# Editing a minibinder against an Activator of Hsp90 ATPase homologue 1/2-like domain

The target was an Activator of Hsp90 ATPase homologue 1/2-like C-terminal domain-containing protein from an Actinomycetes bacterium. Its site consisted of strands and neighbouring loops, with hydrophobic patches set among charged side chains.

Target sequence: MANDNWVGFAKSPKPDPNLSRLRVEASFDFLLAAEQVFQIVTSAQGLSSWLHKTEKTEVRTSGKIKFLDVAKEFERAVFSLVDIGRRVVINSEIFGEVEISFDKKQQRLDATFTKMVLDADRQELEELFHKCLDDLKTRVGAKS

Starting binder, 63 residues: MSITAYMTPAERREYRRLERRIEELRALMELFKGSPLYPYLDAADADAVVELFALERRVAERN

Here is the predicted structure of the unmutated complex.
């Protein structure tokens, strides 16, 4: 059998290496002041603690994010939205779209990663996104 | 396979236009680092990147 995707039987063809949407989300309480949470999700030091090592951020809508130690093809990262003290949307080639909303009154944070991923990469990216969210939860929780 | 496989021909042309613009802007930013023009190039690059991600988002939402 020189080349066949499938031989002989009524077995499905091998899946194409398709892109599909990966969505990972978490919701948790935070104990820090909302102003500190905003810094954690927008500053270079803050992002470095849970998302990726970050050299510099321009904290405004359309502001750039400069990650450290990324290949040139993954350098593009921006804040697509900055709603001070309430909501931040990051778009990047590595992490896709990262949306973080938080409510000062309820002290509740919602975070979502959304990215079109290849089937072959799906599990690795899903695990990465869960780790990032676990780190974020640790970073904003349990402090007085 | 990239998300461009799910794009219409018009969307694919716009995606490639944005990619070329970003590459051109980044080449200019390297050439003009330290220049008073650098912030304007940097802002144009950021705007193009935002447009590129917005196009990708529209395609992703449709699929």
């Amino acid at each position: 059998m020189a080349n066949d995707n499938w031989v002989g039987f009524a077995k499905s063809p091998k899946p194409d290496p398709n892109l599909s949407r990966l969505r990972v989300e978490a919701s948790f309480d935070f104990l820090l002041a909302a102003e500190q949470v905003f810094q954690i999700v927008t500053s270079a030091q803050g992002l470095s603690s849970w998302l990726h090592k970050t050299e510099k951020t321009e904290v405004r809508t359309s502001g750039k994010i400069k990650f450290l130690d990324v290949a040139k093809e993954f350098e593009r990262a921006v804040f697509s939205l900055v709603d001070i003290g309430r909501r931040v949307v990051i778009n990047s080639e590595i992490f896709g779209e990262v949306e973080i909303s938080f409510d000062k009154k309820q002290q509740r944070l919602d975070a979502t990663f959304t990215k079109m991923v290849l089937d072959a990469d799906r599990q690795e990216l899903e695990e990465l996104f869960h780790k990032c969210l676990d780190d974020l939860k640790t970073r904003v929780g349990a402090k007085s | 396979m990239s998300i461009t496989a799910y794009m219409t021909p018009a969307e694919r042309r716009e995606y490639r236009r944005l990619e070329r613009r970003i590459e051109e802007l980044r080449a200019l930013m390297e050439l003009f680092k330290g220049s008073p023009l650098y912030p304007y190039l940097d802002a144009a690059d950021a705007d193009a990147v935002v447009e590129l991600f917005a196009l990708e988002r529209r395609v992703a939402e449709r699929n």

All structures and outcomes here were computed, and none was checked by experiment.

The binder's second helix supplied most of the starting interface. Its Val49, Val50 and Phe53 gathered around target Val78, while Asp42 and Asp45 formed salt bridges with target Lys64. The first helix reached target Arg76, and the N-terminal loop lay against target Leu19 and Met116. Each variant was made from, and compared with, the best design so far, called the incumbent.

## 1. Glu19Asp

Predicted affinity after Glu19Asp stood above that of the starting design, and this variant became the incumbent. The shorter acid on the first helix kept the salt bridge to target Arg76. Elsewhere, binder Tyr6 gained a hydrogen bond to the backbone of target Asp16, and the binder's Ala60 backbone gained one to target Arg21. A small shift in seating may have helped, although binder Arg26 also came close to the like-charged Arg76.

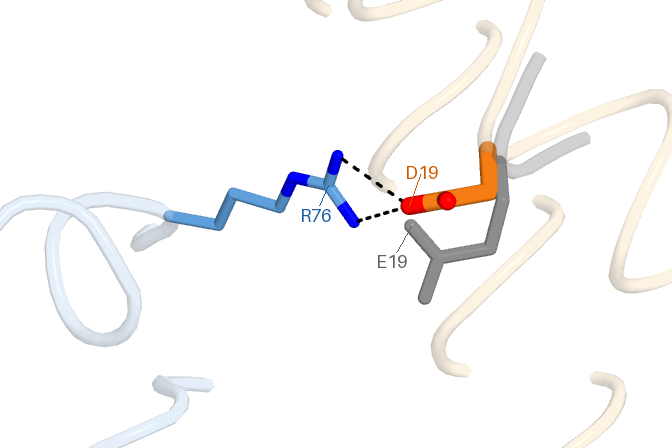
Glu19Asp beside target Arg76, with the old side chain in gray, the new one in orange and target residues in blue. Dashes in these pictures mark polar contacts in a single prediction; some don't hold up in repeat predictions, and the text doesn't count them.

## 2. Ile3Leu/Ala60Phe

For Ile3Leu/Ala60Phe, the model expected binding to fall, and the pair was dropped. In the N-terminal loop, Ile3 had rested against target Met116, whereas leucine only grazed Met116 and Leu19. On the second helix, Phe60 made the same contacts as alanine. Looser loop packing was a plausible cause, but neither edit was tested alone.

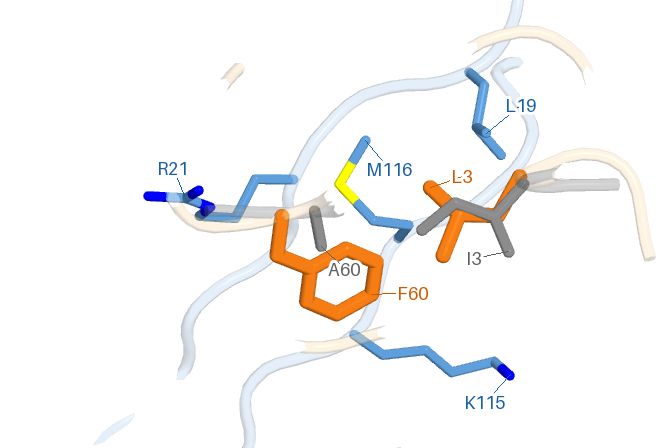
Ile3Leu/Ala60Phe with target Leu19, Arg21, Lys115 and Met116.

## 3. Asp45Asn/Glu61Ala

Following Asp45Asn/Glu61Ala, computed affinity decreased sharply relative to the incumbent, which stayed. The model could no longer place the binder reliably. Both edits removed an acid from the second helix, but Asp45 had been salt-bridged to target Lys64, while Glu61 had only brushed target Arg21. That made position 45 the likelier cause.

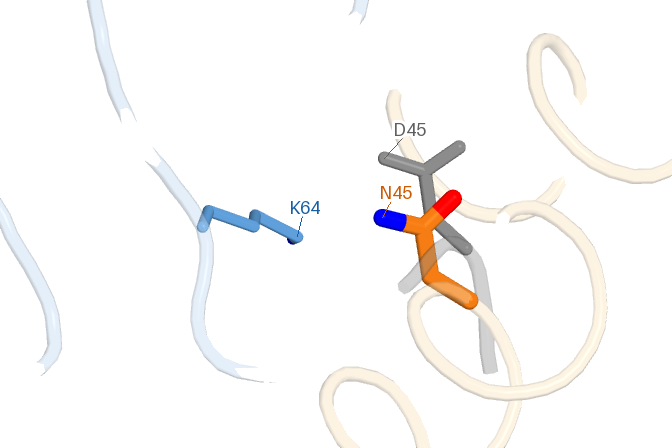
Asp45Asn beside target Lys64.

## 4. Tyr6Phe

Modelled affinity after Tyr6Phe stood below the incumbent's, so tyrosine stayed. The loop's ring still met target Leu19 and exchanged target Pro15 for Met116. Without the hydroxyl, however, it lost its hydrogen bonds to the backbone of target Asp16 and Leu19, which had probably helped hold the loop in place.

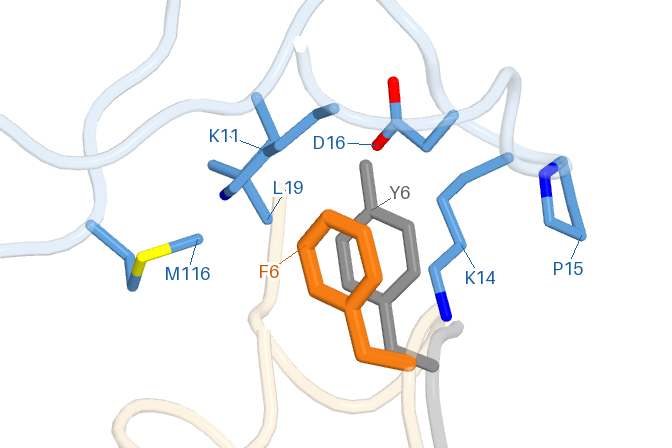
Tyr6Phe among target residues including Pro15, Asp16, Leu19 and Met116.

## 5. Asn63Asp

With Asn63Asp, binding was expected to weaken, and the edit was discarded. The C-terminal asparagine had no stable partner, and aspartate only skimmed target Arg21. Farther away, binder Asp42 lost its packing against target Lys64. The local contacts did not explain the result.

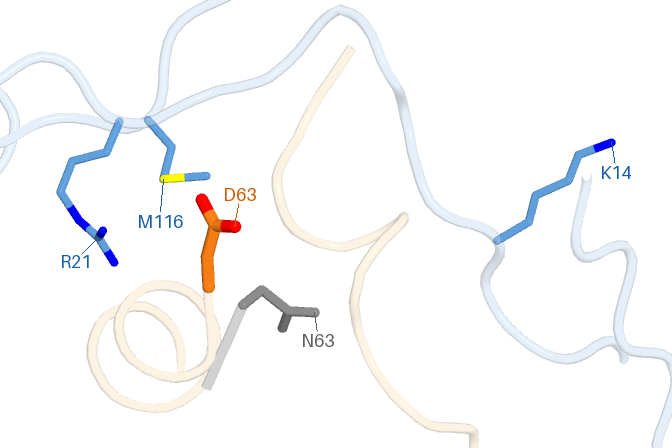
Asn63Asp with target Lys14, Arg21 and Met116.

## 6. Met29Arg

Following Met29Arg, predicted affinity decreased greatly, and the incumbent remained. Methionine on the first helix had been just within reach of target Lys64, and the variant had no dependable docking arrangement. A positive charge next to that lysine, with binder Arg26 already nearby, probably caused repulsion.

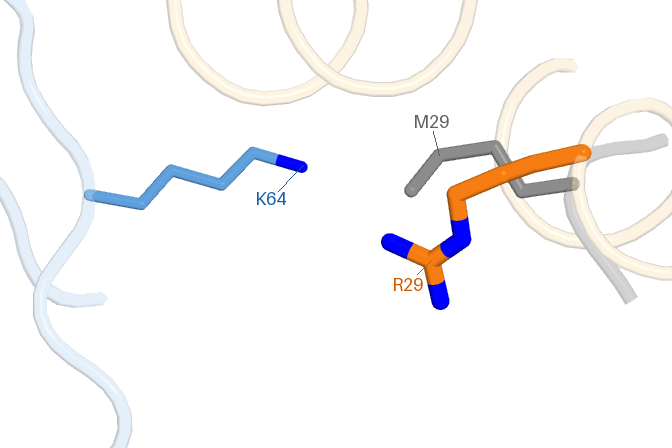
Met29Arg laid onto the earlier design's pose, beside target Lys64.

## 7. Ile22Met

Computed affinity after Ile22Met came out below the incumbent's, and isoleucine was kept. Both side chains lay against target Arg76 from the first helix. Binder Tyr6 lost its hydrogen bond to target Asp16, although binder Arg26 also moved clear of target Lys64. The more flexible methionine may have seated the helix less well.

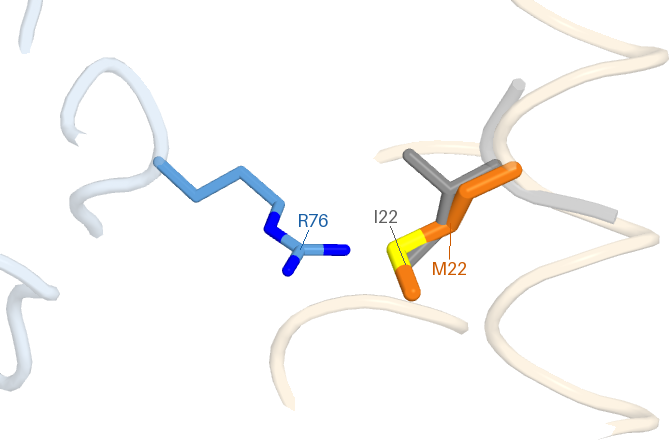
Ile22Met beside target Arg76.

## 8. Asp45Leu

For Asp45Leu, the model expected binding to fall steeply, and the edit was dropped. Leucine could not replace the salt bridge to target Lys64, and the binder's placement became uncertain. This single edit isolated position 45 and, together with variant 3, suggested that its negative charge mattered.

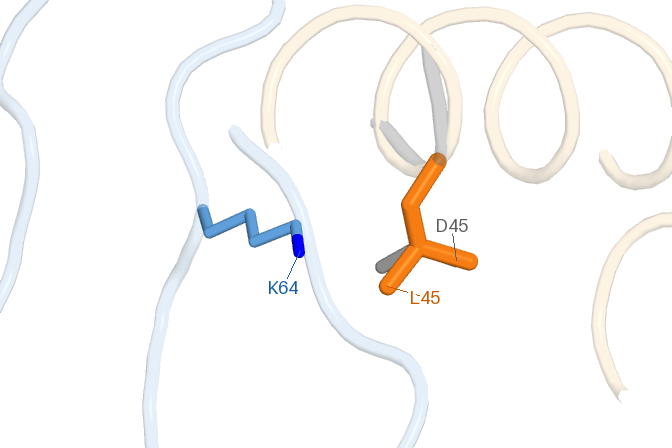
Asp45Leu superimposed on the earlier design's pose, next to target Lys64.

## 9. Ala46Gly/Val49Leu

Following Ala46Gly/Val49Leu, predicted affinity increased greatly, and both edits entered the incumbent. On the second helix, Leu49 kept valine's contacts with target Arg76 and Val78 and also reached target Lys64. Gly46 made only glancing contacts where alanine had pressed against that lysine. Binder Asp47 gained a hydrogen bond to target Ser62, while binder Asp42 lost its packing against Lys64.

Removing bulk at one turn and adding it at the next may have let the helix fit the strands more closely. Neither edit could be credited alone.

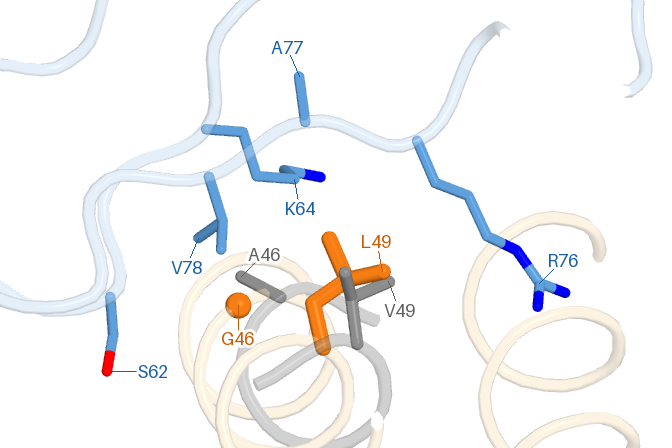
Ala46Gly/Val49Leu with target Ser62, Lys64, Arg76, Ala77 and Val78.

## 10. Ile3Pro

Modelled affinity after Ile3Pro stood far below that of the new incumbent, so isoleucine stayed. Proline gave up the contact with target Met116 and found no lasting replacement. As in variant 2, the loop appeared to need a hydrophobic side chain that fitted against Met116. Proline's constrained backbone may have added to the cost.

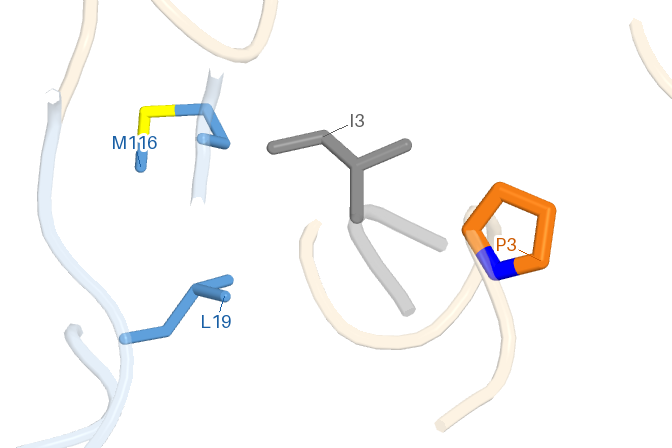
Ile3Pro with target Leu19 and Met116.

## 11. Leu49Phe/Val50Leu

For Leu49Phe/Val50Leu, binding was expected to drop heavily, and neither edit was kept. The old side chains had both met target Val78 at the centre of the interface. Enlarging them together may have overfilled that space, but no trustworthy complex emerged to show it.

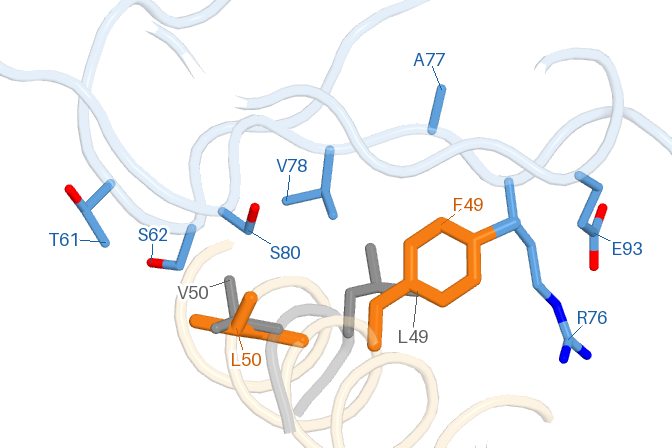
Leu49Phe/Val50Leu with target residues including Ser62, Arg76, Val78 and Ser80.

## 12. Asp42Thr/Glu61Met

Following Asp42Thr/Glu61Met, computed affinity was roughly maintained, and the incumbent stayed. On the second helix, Thr42 replaced the salt bridge to target Lys64 with a hydrogen bond and removed a negative charge near target Glu58, effects that may have cancelled. Met61 remained at the fringe of target Arg21, and binder Arg26 gained a hydrogen bond to the backbone of target Glu75.

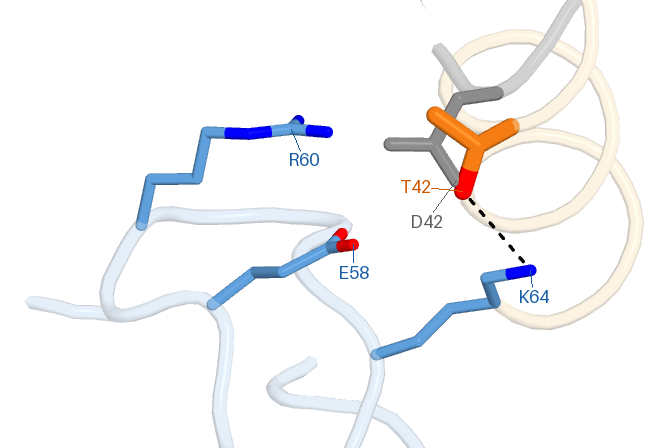
Asp42Thr with target Glu58, Arg60 and Lys64.

## 13. Val50Gln

Predicted affinity after Val50Gln stood below the incumbent's, and valine was retained. Glutamine left target Ser62 and Val78 to lie against target Ser80, hydrogen bonding to its backbone and side chain. Those bonds apparently did not repay the lost packing, perhaps because an amide must shed bound water to make them.

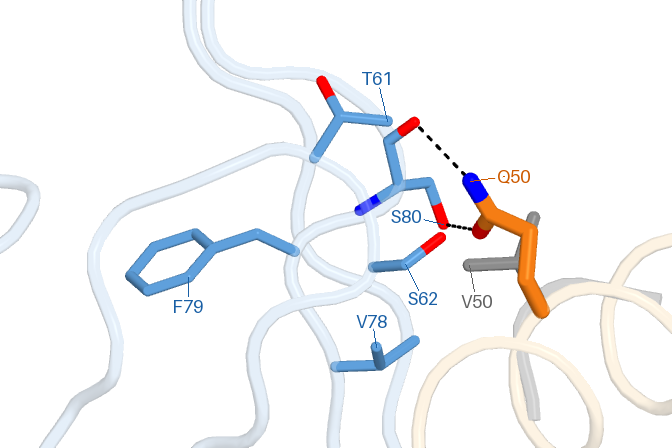
Val50Gln with target Thr61, Ser62, Val78, Phe79 and Ser80.

## 14. Met29Glu

For Met29Glu, the model expected binding to rise, and the edit was carried forward. Glutamate turned a marginal contact with target Lys64 into a salt bridge, joining binder Asp42 and Asp45 around that lysine. Arginine had done the opposite to predicted binding at this position, so charge complementarity was the simplest reading of both results.

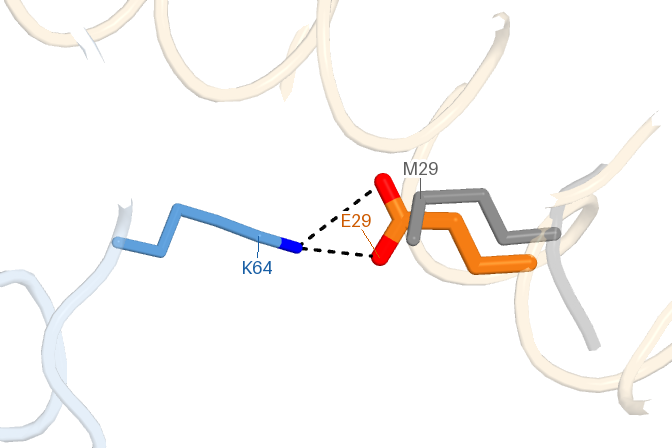
Met29Glu beside target Lys64.

## 15. Asp42His/Asn63Gln

Following Asp42His/Asn63Gln, modelled affinity decreased, and the pair was set aside. In this incumbent, Asp42 bridged to both Arg60 and Lys64 of the target. Histidine touched Lys64 and hydrogen bonded to target Glu58 but lost those salt bridges, which may have outweighed the new contact between the terminal Gln63 and target Met116.

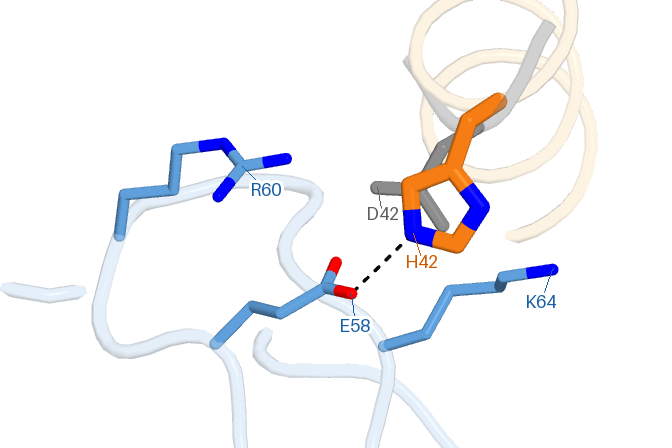
Asp42His with target Glu58, Arg60 and Lys64.

## 16. Asp45Glu

Computed affinity after Asp45Glu stood about level with the incumbent's, so aspartate stayed. Glutamate preserved both the packing and the salt bridge with target Lys64, while binder Arg26 moved from that lysine to pair with target Glu75. Charge seemed to matter more than length at position 45.

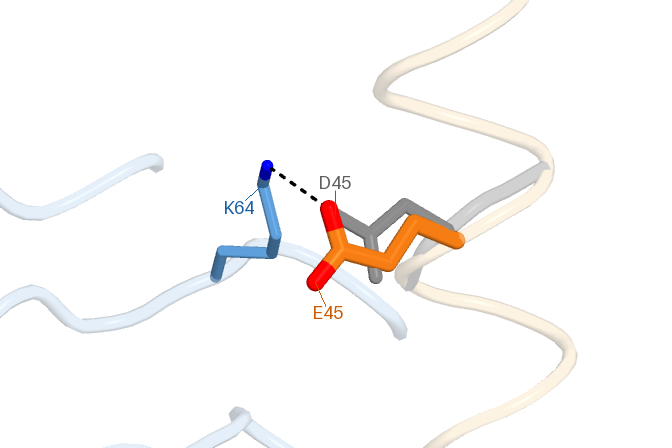
Asp45Glu beside target Lys64.

## 17. Asp42His/Asp45Glu

For Asp42His/Asp45Glu, the model expected binding to fall, and the incumbent was unchanged. Glu45 again held target Lys64, and binder Arg26 again paired with target Glu75. His42 traded its salt bridges to target Arg60 and Lys64 for a hydrogen bond to target Glu58. Since Asp45Glu alone had been about neutral, the comparison pointed to histidine.

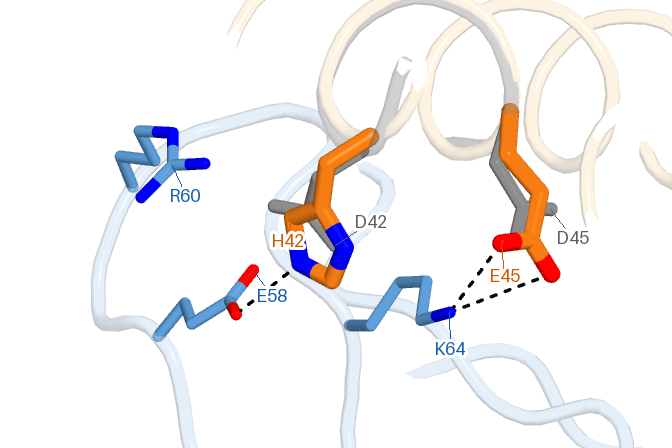
Asp42His/Asp45Glu with target Glu58, Arg60 and Lys64.

## 18. Leu52Phe

Following Leu52Phe, predicted affinity was essentially maintained, and the edit was not adopted. Leucine on the second helix had only grazed target Arg76, and the ring added just a faint contact with target Glu93. Elsewhere, a new hydrogen bond from the binder's Asp19 backbone to Arg76 may have offset the lost packing of binder Ile3 against target Met116.

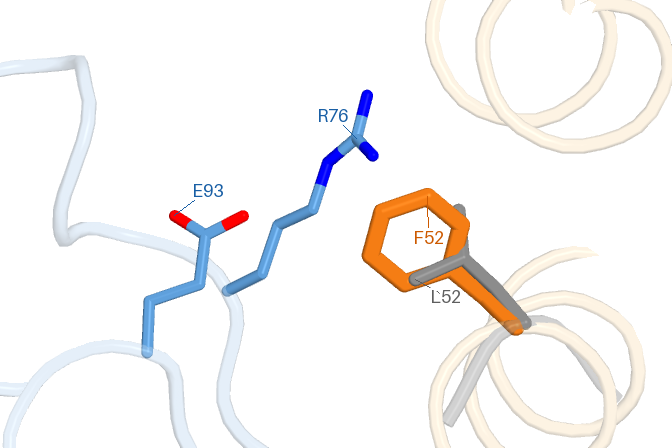
Leu52Phe with target Arg76 and Glu93.

## 19. Asp42His/Ala60Val

Modelled affinity after Asp42His/Ala60Val stood below the incumbent's, and neither edit was kept. Val60 retained alanine's contacts and added packing against target Arg21, while binder Arg57 settled against target Glu97. His42 once more lacked the salt bridges to target Arg60 and Lys64, the likeliest shared weakness of the histidine variants.

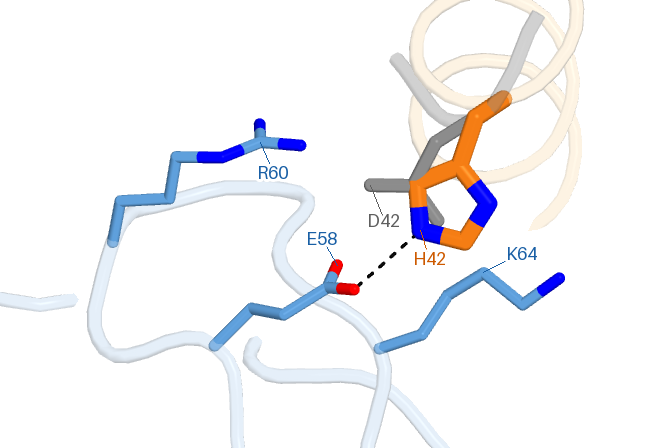
Asp42His near target Glu58, Arg60 and Lys64.

## What this target wants from a binder

The best design was variant 14, carrying Glu19Asp/Met29Glu/Ala46Gly/Val49Leu. Its predicted binding was far stronger than that of the start, and its interface was modelled with confidence.

Final sequence: MSITAYMTPAERREYRRLDRRIEELRALEELFKGSPLYPYLDAADGDALVELFALERRVAERN

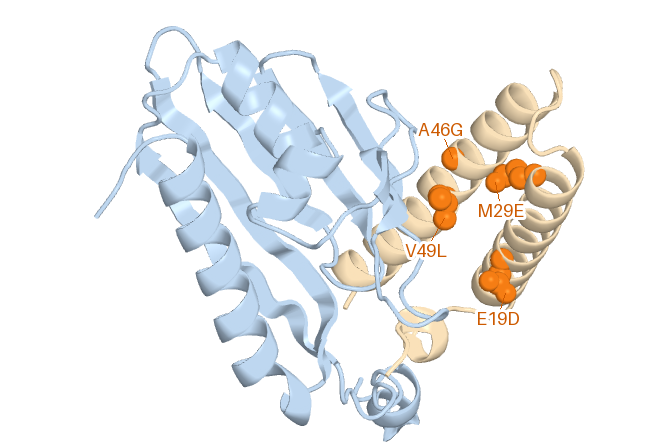
The whole final complex, with the target in pale blue, the binder in pale orange and the side chains that differ from the start as orange spheres.

The predictions favored acids facing the target's basic residues. Binder Glu29, Asp42 and Asp45 surrounded target Lys64, with Asp42 also reaching Arg60, while binder Asp19 and Glu23 paired with target Arg76. Position 45 accepted either acid, and position 19 preferred the shorter one. Position 42 tolerated threonine in a paired edit made before Glu29 was present.

At the centre, they favored a closely fitted hydrophobic patch over target Val78, with binder Leu49 accompanied by Gly46 and a compact Val50. Binder Phe53 completed that patch and Arg57 bridged to target Glu97, although neither was varied. In the N-terminal loop, they favored Ile3 against target Met116 and Tyr6 with its hydroxyl bonded to the target's backbone.

The changes to avoid, by these predictions, were a positive charge at binder position 29, a neutral residue at 45, histidine at 42, proline at 3, phenylalanine at 6, methionine at 22, glutamine at 50, aspartate at 63, and enlarging Leu49 and Val50 together.